# A nanobody against the amidase effector Tae4

The binder, a nanobody, covers a surface of Tae4, a type VI secretion system amidase effector from Gammaproteobacteria. This surface joins an alanine-rich helical patch to loops bearing glycines and tyrosines.

Target sequence: MRPSFHKLSSNFYSATAYMPNYLSGDKLYDEVGLSYQGLIKQNAAYANTCATRMSLALLKSGIIFDGRLQIKSGKFKGRYLETGAKLLADQLMRPSVFGKPKIYRPNNFSNQVLGSKGVVLFWKIDGYGGGHIDLIDSTNVDNDAECSSACYYDCREIWFWELK

Starting binder: QVQLQESGGGLVQPGGSLRLSCAASGFIYDGGVMSWVRQAPGEGREWVSSILLDDGSTYYDDSVKGRFTIARDNVKNTLYLLMDSLKSDDTAVYYCTTHPGGPDDPEGRDVWGQGTQVTVSS

Predicted complex (target, then binder):
Amino acid sequence: MRPSFHKLSSNFYSATAYMPNYLSGDKLYDEVGLSYQGLIKQNAAYANTCATRMSLALLKSGIIFDGRLQIKSGKFKGRYLETGAKLLADQLMRPSVFGKPKIYRPNNFSNQVLGSKGVVLFWKIDGYGGGHIDLIDSTNVDNDAECSSACYYDCREIWFWELK
Amino acid sequence: QVQLQESGGGLVQPGGSLRLSCAASGFIYDGGVMSWVRQAPGEGREWVSSILLDDGSTYYDDSVKGRFTIARDNVKNTLYLLMDSLKSDDTAVYYCTTHPGGPDDPEGRDVWGQGTQVTVSS
């Protein structure tokens, strides 16, 4: 049920403006028929787009999961995004999706996954209290998660799904 | 934990300007958001503006667009709202806020300052 890393990453929009696969939050939500500003006005937590970016990449990679925010236009109209990082990770944990992740403590994660690539959840990031879901490619230094050092070193736990 | 304290409110004439500040103590996640929300007496809370901490993108309610500017000083860990061309219906308590979790994370709770009063009257 897991896609290749290449397939998933080729469908993933970066939140980092200098990256070639960058897409702003506005354009990300425009693609699915929703208003980013309208969502932020409704609830400021929608400003965090990490789970939406992963949801859309998963949909484009043919992965079936449940979500809470219905897509209103485009290729996936009527399908759902999961906009919460931990809730999306809970969907991935299901045997029918990705299955159980490996779970790490912050201080041993980076060394333990050298040479691996996949999907990561940083859960209970200090000061933030929530999570961040992203791609990492530890076969290449330039493809780290789009998160501060607090994700890697100052969170409760890290979930990792290795992809081929 | 993050604590937020607003300042810079006051009495100002229509067409005047104010700069609100929000001093943050504690860590604010780089992938998060900081916002200004206002509340007039007897009314619900009204979102004013947000700034994304990852790329600095800014968003404004239509009622303040072109007149208000949100900005952040990362060194001082301070959020600003620069208010120009103030109108009487901008009168409200202005709150600085941030949200520590995802949109439907039941464990996440907004962090709010205590507010600063802005009064626009001749």

The structures and outcomes described here are predictions from a structural model, plausible but untested by experiment. Numbering is sequential along each chain and follows no antibody scheme. Mutations are always in the binder, and each variant is built from and compared with the baseline, the best design so far.

## CDR1 and the target's loops

Problem 1. Classify the predicted effect of G31S on binding as increased, decreased or unchanged.

Solution. Essentially unchanged, so G31 stays. Glycine and serine both only graze target N48. Binder D104 gains hydrogen bonds to the target backbone while F27 and Y29 lose contacts, changes that may cancel.

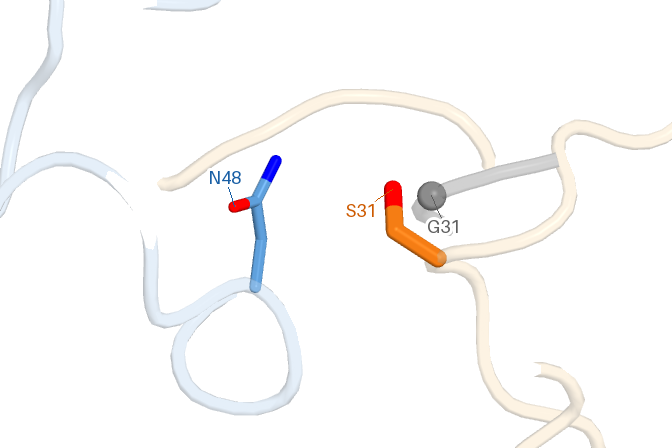
G31S beside target N48, with the old side chain gray, the new one orange and target residues blue. Only one of the repeated predictions is pictured each time, with dashes for its possible hydrogen bonds; the description keeps to bonds found in a majority of the models.

Problem 2. By your best estimate, does F27Q strengthen, weaken or preserve binding?

Solution. Preserves it, by this prediction, and F27 stays. The phenylalanine rests against target D126, G127 and A150, whereas glutamine only brushes the first two. That packing appears dispensable.

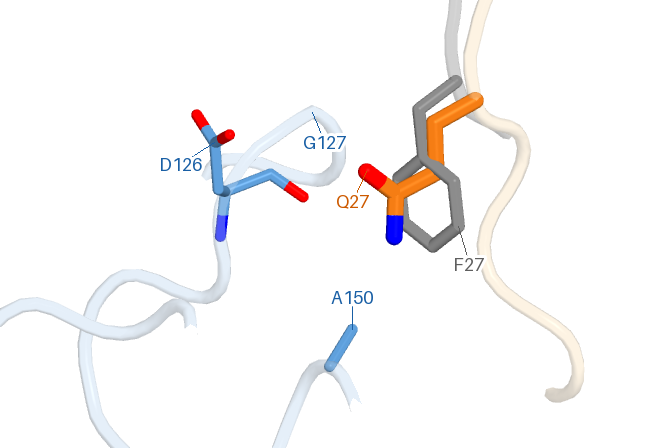
F27Q with target D126, G127 and A150.

## CDR3 and its neighbors across the interface

Problem 3. Does D30T+S35Y+H99M strengthen binding?

Solution. No, predicted binding gets weaker, and the baseline stands. In CDR1, D30 lay against target S148 and S35 skimmed target A44; in CDR3, H99 met target A45. The variant cannot be placed reliably, and no single mutation can be blamed.

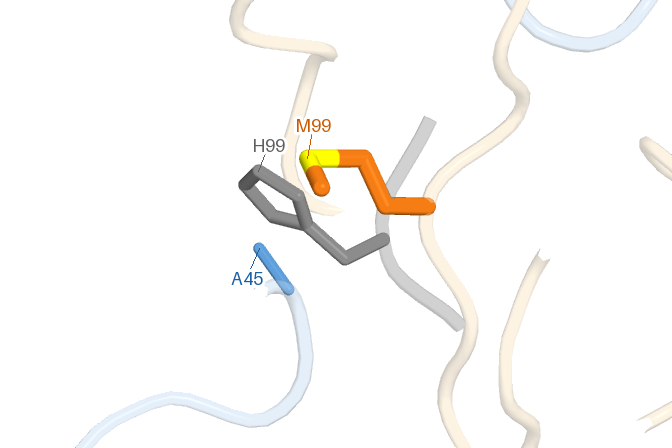
H99M overlaid on the baseline pose, beside target A45.

Problem 4. Does H99W weaken binding?

Solution. Yes, in the model it does, so H99 stays. No dependable pose emerges. The bulkier tryptophan may not fit where histidine meets the target helix at A45.

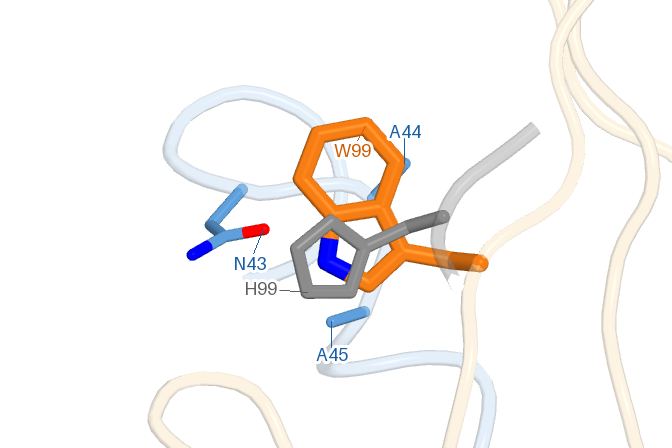
H99W with target N43, A44 and A45.

Problem 5. How does binding shift, if at all, with G102R?

Solution. It is predicted to shift downward, so G102 stays. This CDR3 glycine lightly touches target A45 and Y128. The variant's placement is uncertain, but a long, charged side chain could crowd that space or restrict the loop.

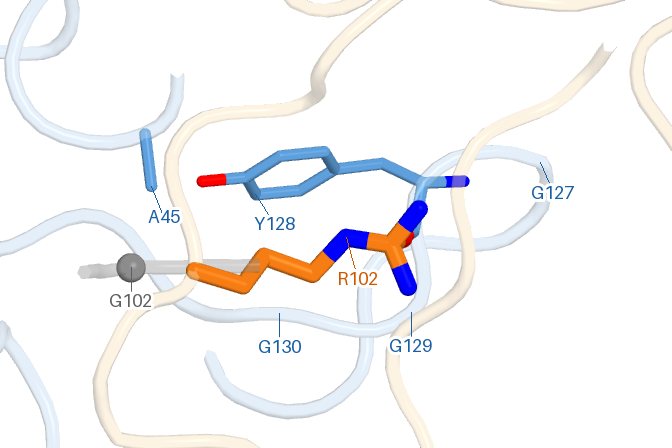
G102R with target A45 and G127 through G130.

Problem 6. Classify the expected effect of S35E+D104F+E107I on binding.

Solution. Decreased, and the baseline stands. S35 sat near target A44, while CDR3 residues D104 and E107 formed salt bridges with target R68 and K124, respectively. Hydrophobic replacements cannot pair with those charges. That may matter, but the pose is uncertain and the mutations cannot be separated.

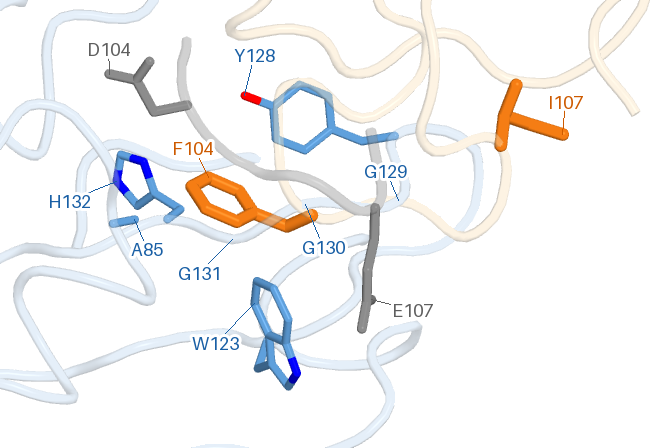
D104F+E107I overlaid on the baseline pose, with target residues including A85, W123, Y128 and H132.

Problem 7. Would you estimate that V33D+Y59F+P103M strengthens, weakens or preserves binding?

Solution. Weakens, by the computed estimate, so none is kept. V33D puts charge beside target A47, Y59F removes the CDR2 hydroxyl available to bond with target D26, and P103M replaces a rigid ring lying against target A45, Y46 and T83. Any could contribute, and no trustworthy pose settles which.

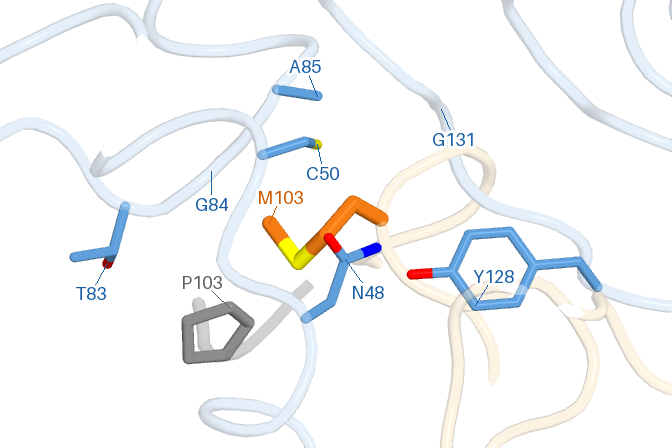
P103M overlaid on the baseline pose, with target residues including N48, T83 and Y128.

Problem 8. Does D105E strengthen binding?

Solution. Yes, it strengthens predicted binding and enters the baseline. In CDR3, aspartate grazed target W123, G129 and G130; the longer glutamate grazes only W123. These contacts do not explain the gain.

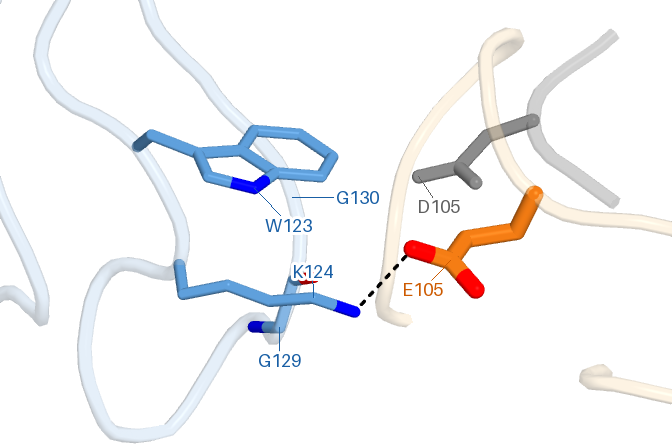
D105E with target W123, K124, G129 and G130.

## CDR1 and CDR2 against helices and loops

Problem 9. Does V33Y weaken binding?

Solution. Yes, the predicted loss is large, and V33 stays. This CDR1 valine nestles against target A44 and A47. Their small side chains probably bring the helix too close to admit tyrosine, though the variant has no reliable pose.

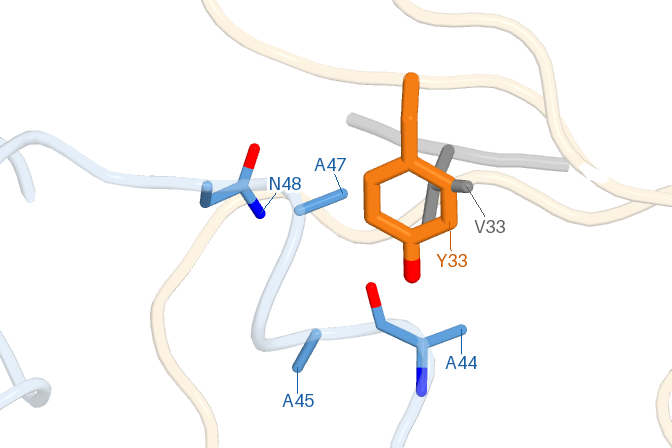
V33Y with target A44, A45, A47 and N48.

Problem 10. Can you tell how binding shifts, if at all, with L52F?

Solution. It shifts sharply downward in the model, so L52 stays. The CDR2 leucine contacts target Y36 and A47. The variant cannot be positioned with confidence; a broad, rigid ring may be the wrong shape for that space.

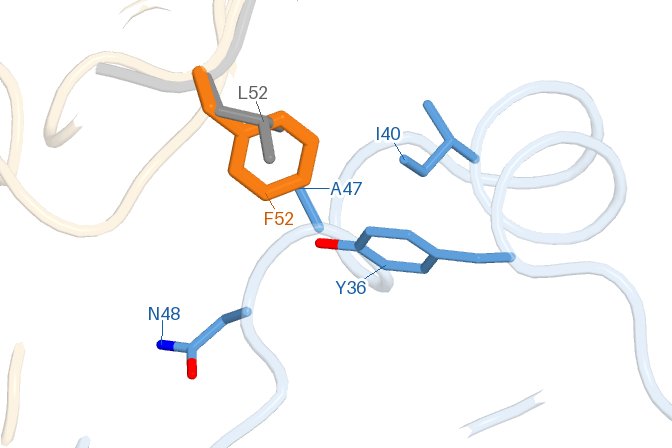
L52F overlaid on the baseline pose, with target Y36, I40, A47 and N48.

Problem 11. Classify predicted binding after Y29G as increased, decreased or unchanged.

Solution. About unchanged, and Y29 stays. The CDR1 tyrosine lies against target I125, Y128 and C147, while glycine scarcely reaches Y128. Binder F27 also loses contact with target D126, but D30 gains a hydrogen bond to the backbone of target S148, which may compensate.

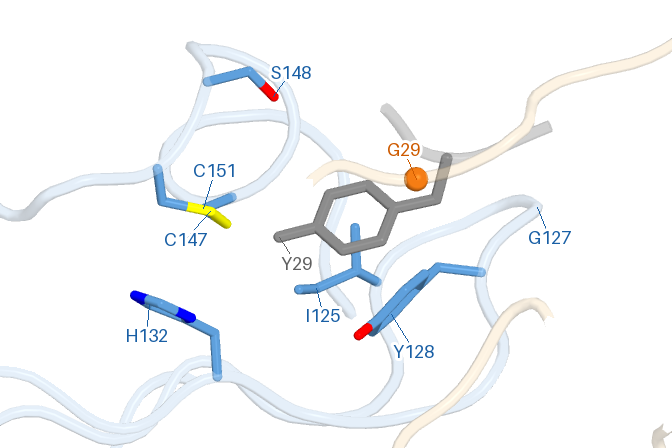
Y29G with target residues including I125, Y128, C147 and S148.

Problem 12. What is your best estimate: does L52I strengthen, weaken or preserve binding?

Solution. Strengthens it greatly, by this prediction, and I52 joins E105 in the baseline. Isoleucine keeps leucine's contact with target Y36 but loses A47, and binder Y59 no longer rests on target I40. Meanwhile, binder D55 gains packing and a hydrogen bond with target Y22, and the backbone of binder P106 bonds to target N43. Isoleucine matches leucine in size but branches nearer the backbone, which may seat the surrounding loops better.

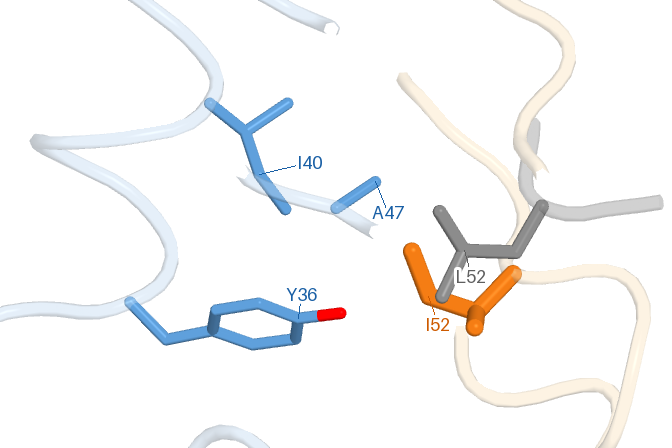
L52I with target Y36, I40 and A47.

## The CDRs around target Y128, A47 and A15

Problem 13. Does P100V strengthen binding?

Solution. No, modelled binding gets weaker, so P100 stays. Either residue at this CDR3 position only brushes target G127 and Y128. Despite some new packing elsewhere, hydrogen bonds disappear between the binder's P103 backbone and target R68, and between binder D104 and the target's A85 backbone. Their loss may contribute when position 100 gains nothing in return.

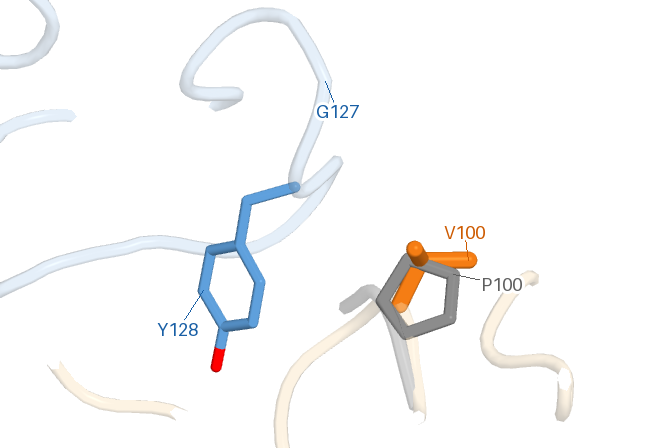
P100V with target G127 and Y128.

Problem 14. Does V33A weaken binding?

Solution. Yes, predicted binding falls steeply, and V33 stays. Valine covered target A44 and A47, but alanine hardly reaches A47. The binder shifts, gaining some packing while its G101 and D104 lose hydrogen bonds to the backbones of target Y128 and A85. Together with V33Y, this suggests a site with a narrow tolerance for size.

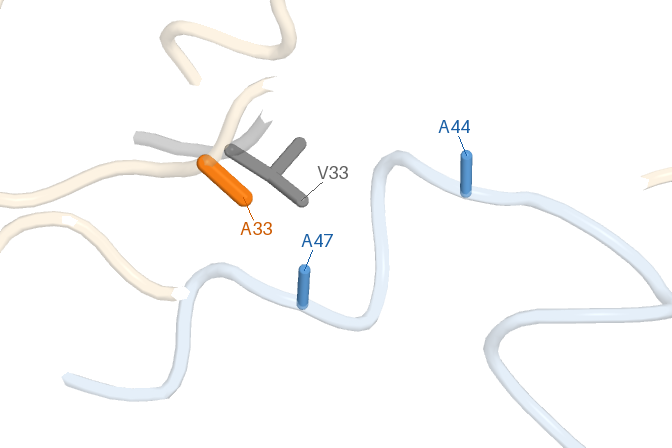
V33A with target A44 and A47.

Problem 15. Which way does binding shift, if at all, with D54R+P100I+E105D?

Solution. It is predicted to shift upward, and all three enter the baseline, undoing D105E. In CDR2, D54 only skimmed target A15; the longer arginine lies against it and hydrogen-bonds to the backbone of target E146. I100 packs against target Y128, which neither proline nor valine managed. Position 105 trades a faint contact with target K124 for one with G129. The hydrogen bonds lost with P100V are lost here too, so the new contacts may outweigh them, but no mutation can be credited alone.

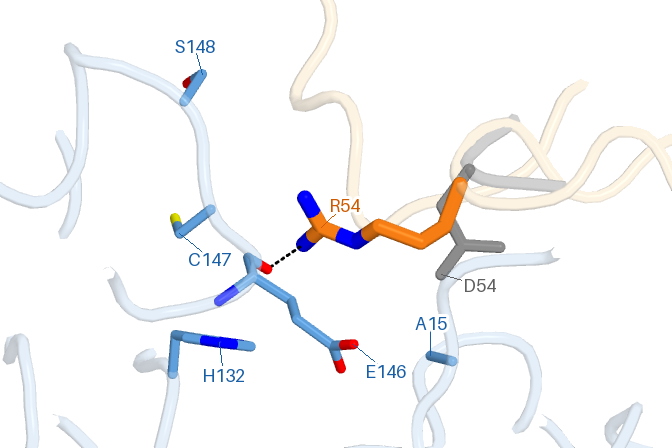
D54R with target A15, H132, E146, C147 and S148.

Problem 16. Classify the computed effect of P103L on binding.

Solution. Roughly unchanged, so P103 stays. Leucine keeps the CDR3 proline's contacts with target A45, Y46 and T83, and its backbone bonds to target R68. Binder D104 exchanges contacts with target L87 for others with A85, K86 and W123, apparently an even trade.

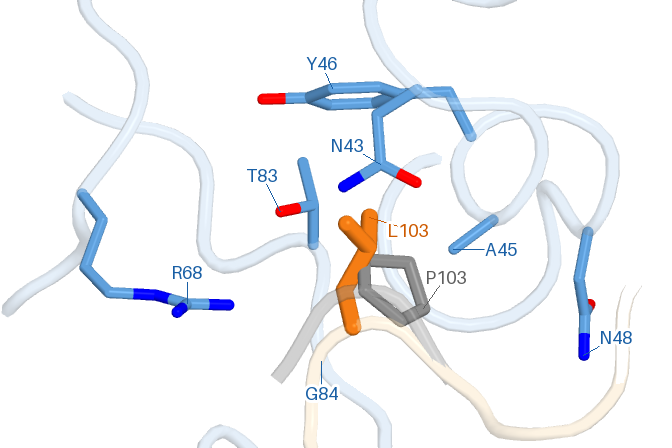
P103L with target residues including A45, Y46, R68 and T83.

## The whole interface

The best design is the variant from Problem 15. It differs from the start by L52I+D54R+P100I and is predicted to bind far better.

Final binder: QVQLQESGGGLVQPGGSLRLSCAASGFIYDGGVMSWVRQAPGEGREWVSSIILRDGSTYYDDSVKGRFTIARDNVKNTLYLLMDSLKSDDTAVYYCTTHIGGPDDPEGRDVWGQGTQVTVSS

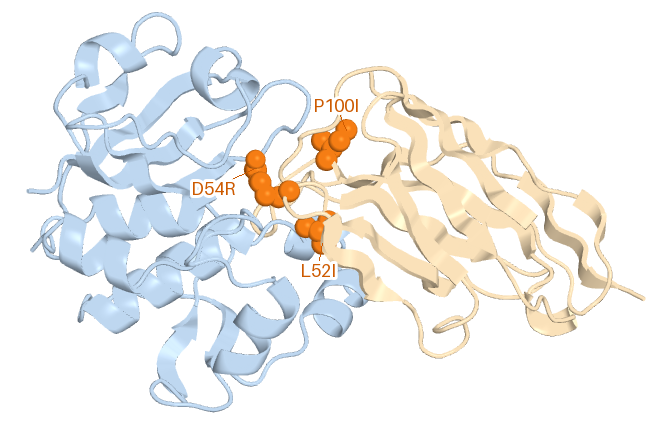
The final complex, with the target pale blue, the binder pale orange and side chains that differ from the start as orange spheres.

Against the target's helices, the predictions favor medium-sized, branched hydrophobic side chains: binder V33 on target A44 and A47, and I52 on target Y36. These are the clearest preferences. They also favor histidine over tryptophan at 99, beside target A45. Binder W47, Y59 and Y60 extend this face around target Q37, though none is tested alone.

Along the target's loops, the favored design places hydrophobic I100 on target Y128, with hydrogen bonds from binder R54, D55 and G101 to target E146, Y22 and Y128, respectively. Binder D104 bonds to the backbone of target K86 and L87. The separate value of each is uncertain. Positions 27, 29, 31 and 103 tolerate the single replacements tried.

The predictions argue against aromatic rings at 33 or 52, alanine at 33, tryptophan at 99, valine at 100 and arginine in place of G102.